The target is a bacterial protein annotated as a probable chorismate pyruvate-lyase, with the sequence: MTAVISLNAPWLAADTLRLPEKLQPWLLEPASLTARLKAHCQQFRLALLAETTTELPDFLWPCLPAISGACVRREVLMSCNQQPAVYAQSWLPESSRRQLHQLTALGEQPLGEFLFQFPDLCRGPIEVARLQLAEATAGIAAGEYWARRSVFSVADAPLLVAEVFLPAVELL

Its site, mainly a short helix and adjoining loops, is engaged by a 116-residue nanobody with the starting sequence: QLQLVESGGGLVQAGGSLRLSCTASGSVSRMGWFRQGPGKEREFVAVINWKTGNTYYVDSVKGRFTISRDNAKNTLYLQMNSLKSEDTAVYYCAARASGGPYIDYWGKGTRVTVSS

Predicted structure:
Amino acid sequence: MTAVISLNAPWLAADTLRLPEKLQPWLLEPASLTARLKAHCQQFRLALLAETTTELPDFLWPCLPAISGACVRREVLMSCNQQPAVYAQSWLPESSRRQLHQLTALGEQPLGEFLFQFPDLCRGPIEVARLQLAEATAGIAAGEYWARRSVFSVADAPLLVAEVFLPAVELL
Amino acid sequence: QLQLVESGGGLVQAGGSLRLSCTASGSVSRMGWFRQGPGKEREFVAVINWKTGNTYYVDSVKGRFTISRDNAKNTLYLQMNSLKSEDTAVYYCAARASGGPYIDYWGKGTRVTVSS
């Protein structure tokens, strides 16, 4: 099963480039992006698109270099007032899921809200990229979209979270 | 069970060079190097996708270290140039077997000491 959007792109530290003005508050959000989105929406909805067990692709090895086992690729679409706003793709190593069992039963619970409840949450640098979607799928039009990613860790259990910003976000 | 044999460690002066080797006993899908300095946690250094040849490095070694492979000898190399005292560590080869479980195998390590 292929991901809706590939994360294979040249990621750069967010502080090394000029970001689009309308997207900068979203790309640089230091706390829960989901909480920020809910605060700007009258109707928030999260749809779980897929959870797929697969090997970590090599372009993500630098983000999660010391994991063991396969990963779960979790894909969600967050909508604001019935408009797709953020596509999120998370990579949850089996080793991290064994250490933090709640990661196995998230369902449609937003991962970001869950993570920010932990006082020992560590977050690596925010990186940004422009990602390509060659063909429309999952309610997302073909095109180029700004995205961010960070490695999070709770109790030495690392995971990767990436968020792709869709056009509705610019109107919020 | 995949076995990994490292060689090439030793004592070298700062600014010098050293080449590490690691031979795998079976088919691999990826191989890489980690290191553990005195009193520090093990850290990622470099990795190569065995099929494609794509390489990835930790920022602190970019431009100084080069990872490479010899498919015919089933051997991984790490060329370390412009060595600094901070590079002093035990260097571990790590690999993932082709077609098997998603498990990394580790060598016993080879010691590199960079003297000032």

Both chains are numbered sequentially, without an antibody scheme. The structures and their effects on binding are computed predictions, not measurements.

The site comprises target D58, F59, W61 and P62 in the helix, E55 and P65 through A70 in loops, and E127 on a strand. In the starting design, which is the initial running best, binder R30, V47 and N49 lie against target W61, while binder N49, N54 and Y56 hydrogen-bond to target D58. Binder F34 and F44 meet target P65, and binder Y102 meets target E55, G69 and A70.

The first variant, R96V, replaces a binder arginine that only grazes target I67. With R96V introduced, predicted affinity for the target falls sharply. The variant has no reliably modelled binding position, and the arginine's marginal contact does not explain so large an effect.

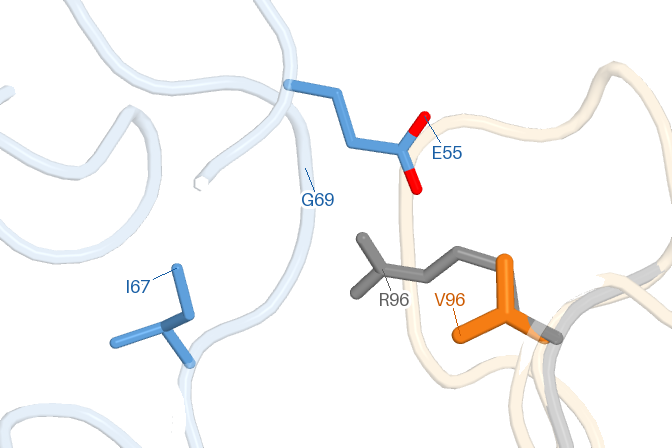
R96V is overlaid on the earlier design's pose, with the old side chain gray, the new one orange, and target E55, I67 and G69 blue. The close-ups each come from a single predicted structure, whose polar contacts are dashed; the description keeps to bonds found in a majority of the models.

S29N substitutes an amide for the small hydroxyl side chain of a binder residue in faint contact with target W61. This variant is predicted to associate much less readily than the running best. Its placement is uncertain, and the contacts offer no clear cause.

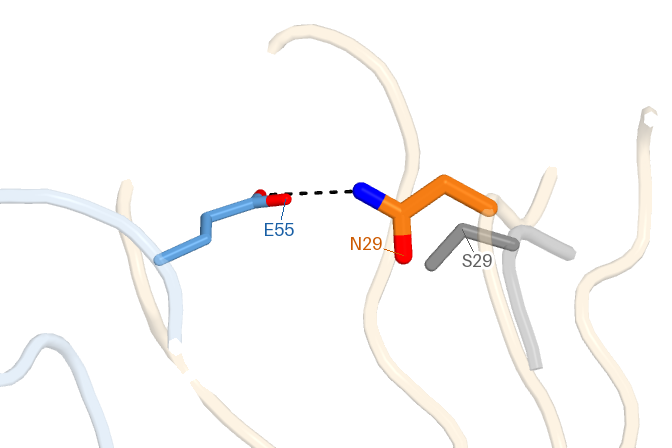
Binder mutation S29N is shown with target E55.

R30F puts an aromatic ring where the binder's arginine rests against target W61. The variant shows a large loss of predicted affinity. No dependable arrangement of the complex emerges. Although phenylalanine can stack with tryptophan, it may lack the reach and polar groups useful here.

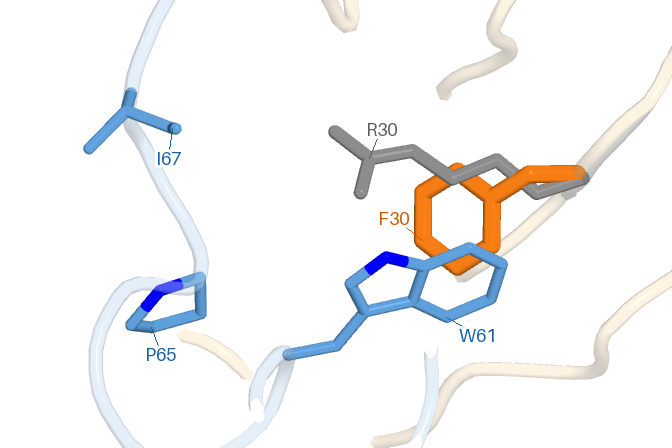
R30F is overlaid on the earlier design's pose beside target W61, P65 and I67.

N49I replaces a binder asparagine that hydrogen-bonds to target D58 and touches W61. The prediction is that it greatly reduces binding. The nanobody cannot be placed with confidence, plausibly because isoleucine's side chain offers the target carboxylate no hydrogen-bond donor.

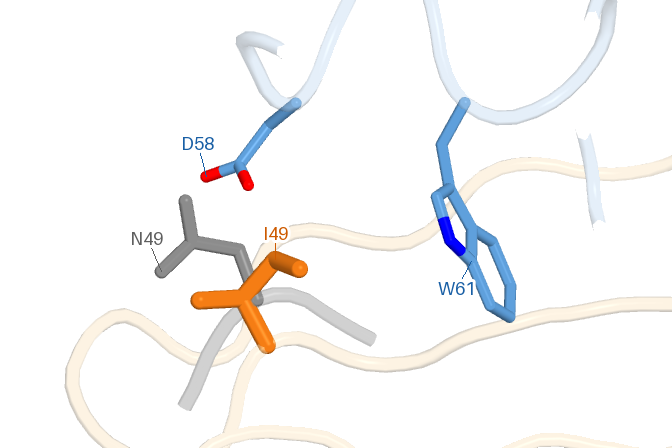
Binder mutation N49I is shown with target D58 and W61.

V47M lengthens a hydrophobic binder side chain lying against target W61. Relative to the running best, V47M makes the nanobody a better predicted binder. Methionine keeps the W61 contact, and binder Y56 now reaches that tryptophan too. A flexible, unbranched chain probably fits the broad indole ring better than valine does. V47M is carried forward.

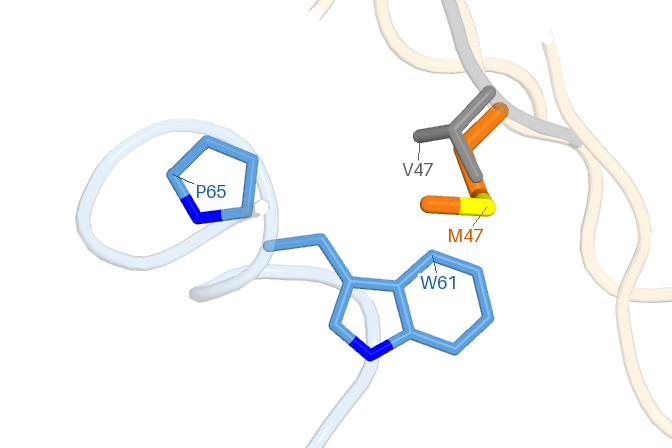
Binder mutation V47M is shown with target W61 and P65.

M47I exchanges that methionine, which contacts target W61, for isoleucine. The mutation markedly weakens predicted affinity. Isoleucine still touches W61, but binder N49 no longer does. Valine and isoleucine both branch next to the backbone, so their results suggest that shape matters here beyond hydrophobicity. M47 stays.

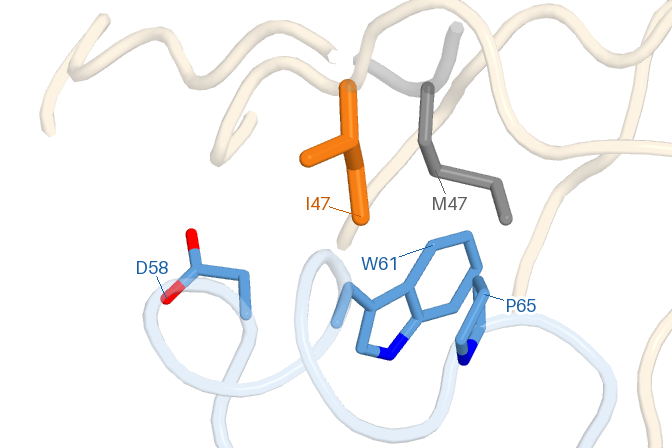
Binder mutation M47I is shown with target D58, W61 and P65.

D104N neutralizes a binder aspartate that brushes target S68. With D104N introduced, computed affinity drops steeply. The asparagine hydrogen-bonds to the target I67 backbone, and the nanobody shifts. Binder R30 gains salt bridges to target E55 and D58 and a hydrogen bond to the target L56 backbone. However, binder N49 and Y56 both leave W61, and Y56 loses its bond to D58. The added polar contacts apparently cannot offset these losses at the helix.

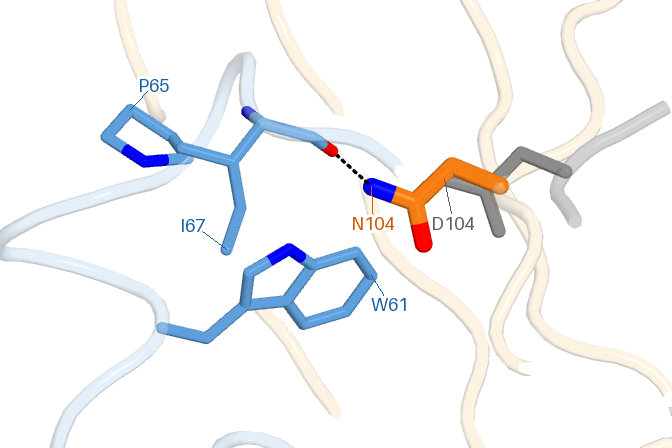
Binder mutation D104N is shown with target W61, P65 and I67.

R30Q gives the binder a shorter, neutral side chain where arginine meets target W61. The variant is expected to associate far less readily than the running best. Its binding position is unresolved. Taken with R30F, this suggests that neither polarity nor a flat ring alone can stand in for arginine.

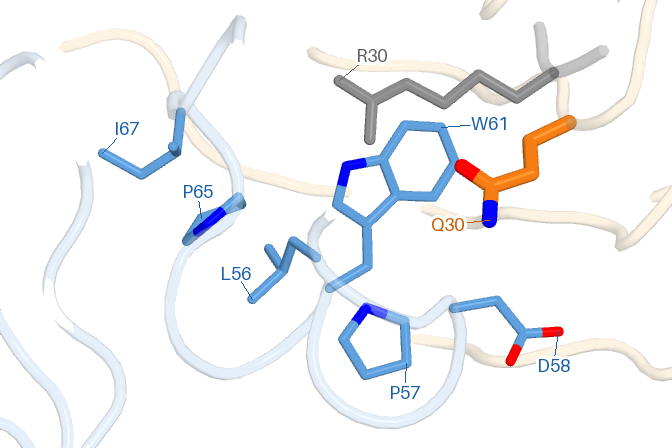
Binder mutation R30Q is shown with target L56, P57, D58, W61, P65 and I67.

R96N removes a binder arginine that, in the running best, forms a salt bridge with target E55. The result is a large predicted affinity loss, with no trustworthy model of the complex. Loss of the bridge may contribute, but R96V also fared poorly in a design without it, so arginine probably has a broader role.

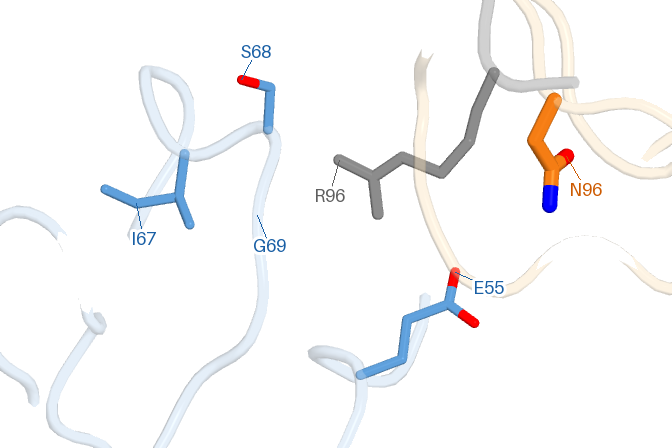
Binder mutation R96N is shown with target E55, I67, S68 and G69.

I48W introduces a bulky ring at a binder position that scarcely reaches target W61. It is predicted to reduce binding substantially. The new tryptophan makes no consistent target contact, and the nanobody moves. Binder R30 gains bonds to target D58 and the L56 backbone, and binder F34 meets W61. Meanwhile, binder F44 leaves target P65, N49 leaves W61, and Y56 loses its D58 hydrogen bond. The bulk may act indirectly, disturbing the strand that presents M47 and N49.

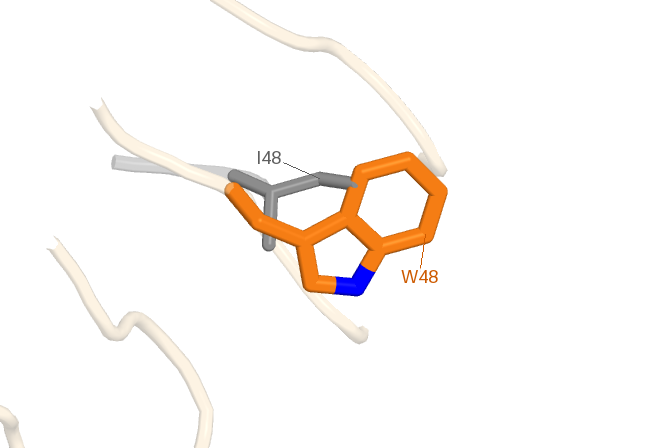
Binder mutation I48W is shown, with no target residue near enough to draw.

Y102L replaces a binder tyrosine that lies against target E55, G69 and A70 and shares a backbone-to-backbone hydrogen bond with G69. Relative to the running best, Y102L makes the nanobody a far better predicted binder. Leucine preserves all these contacts, and binder R30 gains a hydrogen bond to the target P65 backbone. Binder N49 loses its packing against target D58, binder R96 loses its E55 salt bridge, and binder D59 comes near the like-charged target E127. The smaller side chain may seat the nanobody better against the loop, although these mixed changes do not fully explain the gain. Y102L is carried forward with V47M.

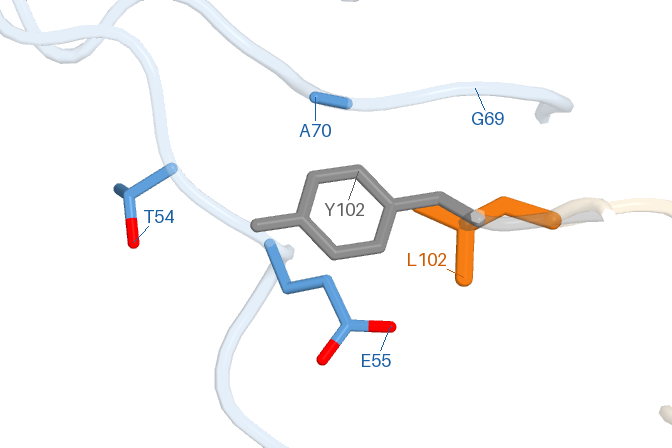
Binder mutation Y102L is shown with target T54, E55, G69 and A70.

N49S shortens the binder residue that bonds to target D58 and touches W61. This strongly weakens modelled affinity. Serine keeps both interactions and also packs against D58, while binder R96 regains its E55 bridge and binder D59 parts from target E127. However, the hydrogen bonds from binder N54 to D58 and from R30 to the P65 backbone disappear. Asparagine may support the surrounding network in a way that neither serine nor isoleucine can.

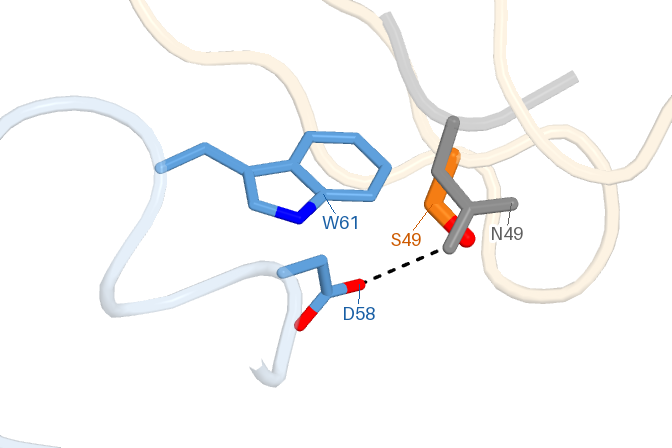
Binder mutation N49S is shown with target D58 and W61.

R96H replaces the binder arginine that now hydrogen-bonds to the target I67 backbone. With R96H introduced, predicted affinity falls heavily. Histidine keeps that bond, but the nanobody shifts. Binder R30 trades the target P65 backbone for E55, D58 and the L56 backbone, while binder N49 leaves W61 and N54 loses its D58 bond. Together, the substitutions at position 96 suggest that arginine helps set the binding orientation.

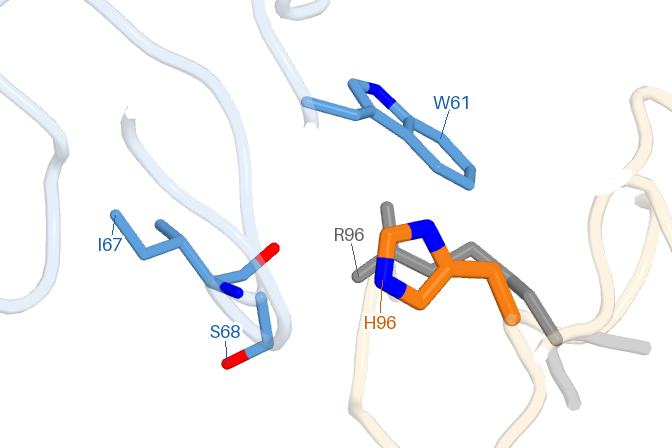
Binder mutation R96H is shown with target W61, I67 and S68.

R30K retains the charge of the binder arginine that rests on target W61 and bonds to the P65 backbone. The variant is predicted to associate much less readily than the running best. Lysine touches W61 and forms a salt bridge with target D58 in a shifted complex. Binder M47, A94 and I103 gain contacts with target D58, W61 and S68, respectively, but binder F44 leaves P65, N49 leaves W61 and N54 loses its D58 bond. Arginine's flat guanidinium group seems to matter beyond its charge.

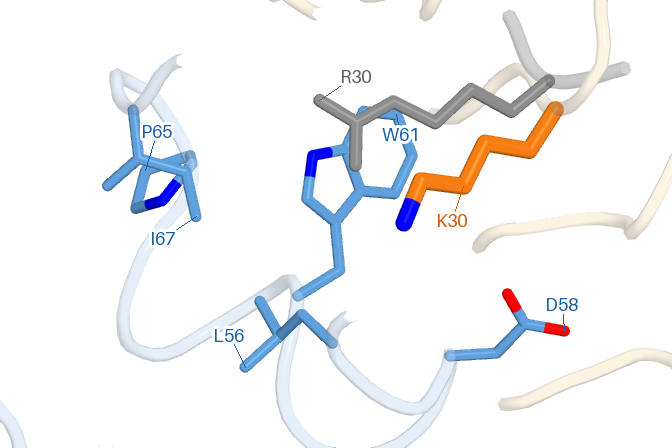
Binder mutation R30K is shown with target L56, D58, W61, P65 and I67.

Y56D replaces a binder tyrosine that hydrogen-bonds to target D58 and lies across D58, F59, W61 and P62. The prediction is a severe reduction in binding. No reliable placement is found, probably because aspartate removes a broad packing surface and brings negative charge toward D58.

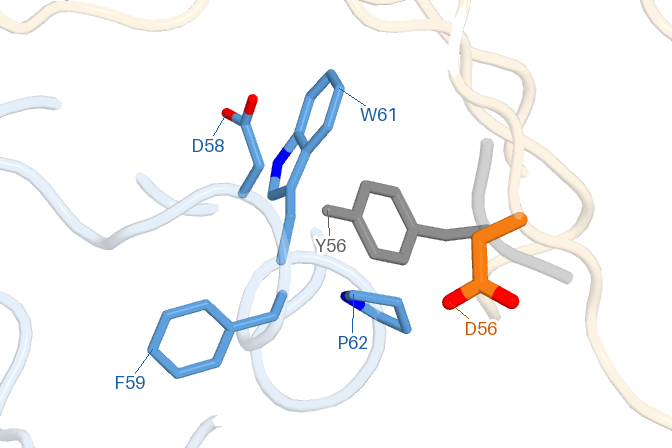
Binder mutation Y56D is shown with target D58, F59, W61 and P62.

The best design overall carries V47M and Y102L, has a confidently modelled interface, and is predicted to bind far better than the start. Its sequence is: QLQLVESGGGLVQAGGSLRLSCTASGSVSRMGWFRQGPGKEREFVAMINWKTGNTYYVDSVKGRFTISRDNAKNTLYLQMNSLKSEDTAVYYCAARASGGPLIDYWGKGTRVTVSS

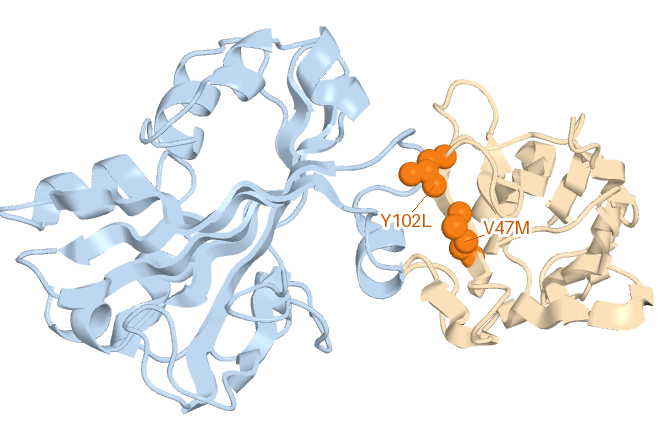
The final complex shows the target in pale blue and the binder in pale orange, with the V47M and Y102L side chains as orange spheres.

Against this target, the predictions favor a binder that surrounds W61 and offers neutral hydrogen-bond donors to D58. On the nanobody, that means arginine at 30, flexible methionine at 47, asparagine at 49 and tyrosine at 56, supported by N54. Along the target loop, they favor leucine over tyrosine at binder position 102, with its backbone bond to G69 intact, and arginine at 96. Binder F34 and F44 cover target P65, although they, like N54, remain untested by mutation.

The predictions disfavor branching next to the backbone at binder position 47, a bulky ring at 48, an acid at 56, and even the mild-looking S29N and D104N. They also disfavor shifts that gain salt bridges at the expense of the existing packing on target W61 and hydrogen bonds to D58.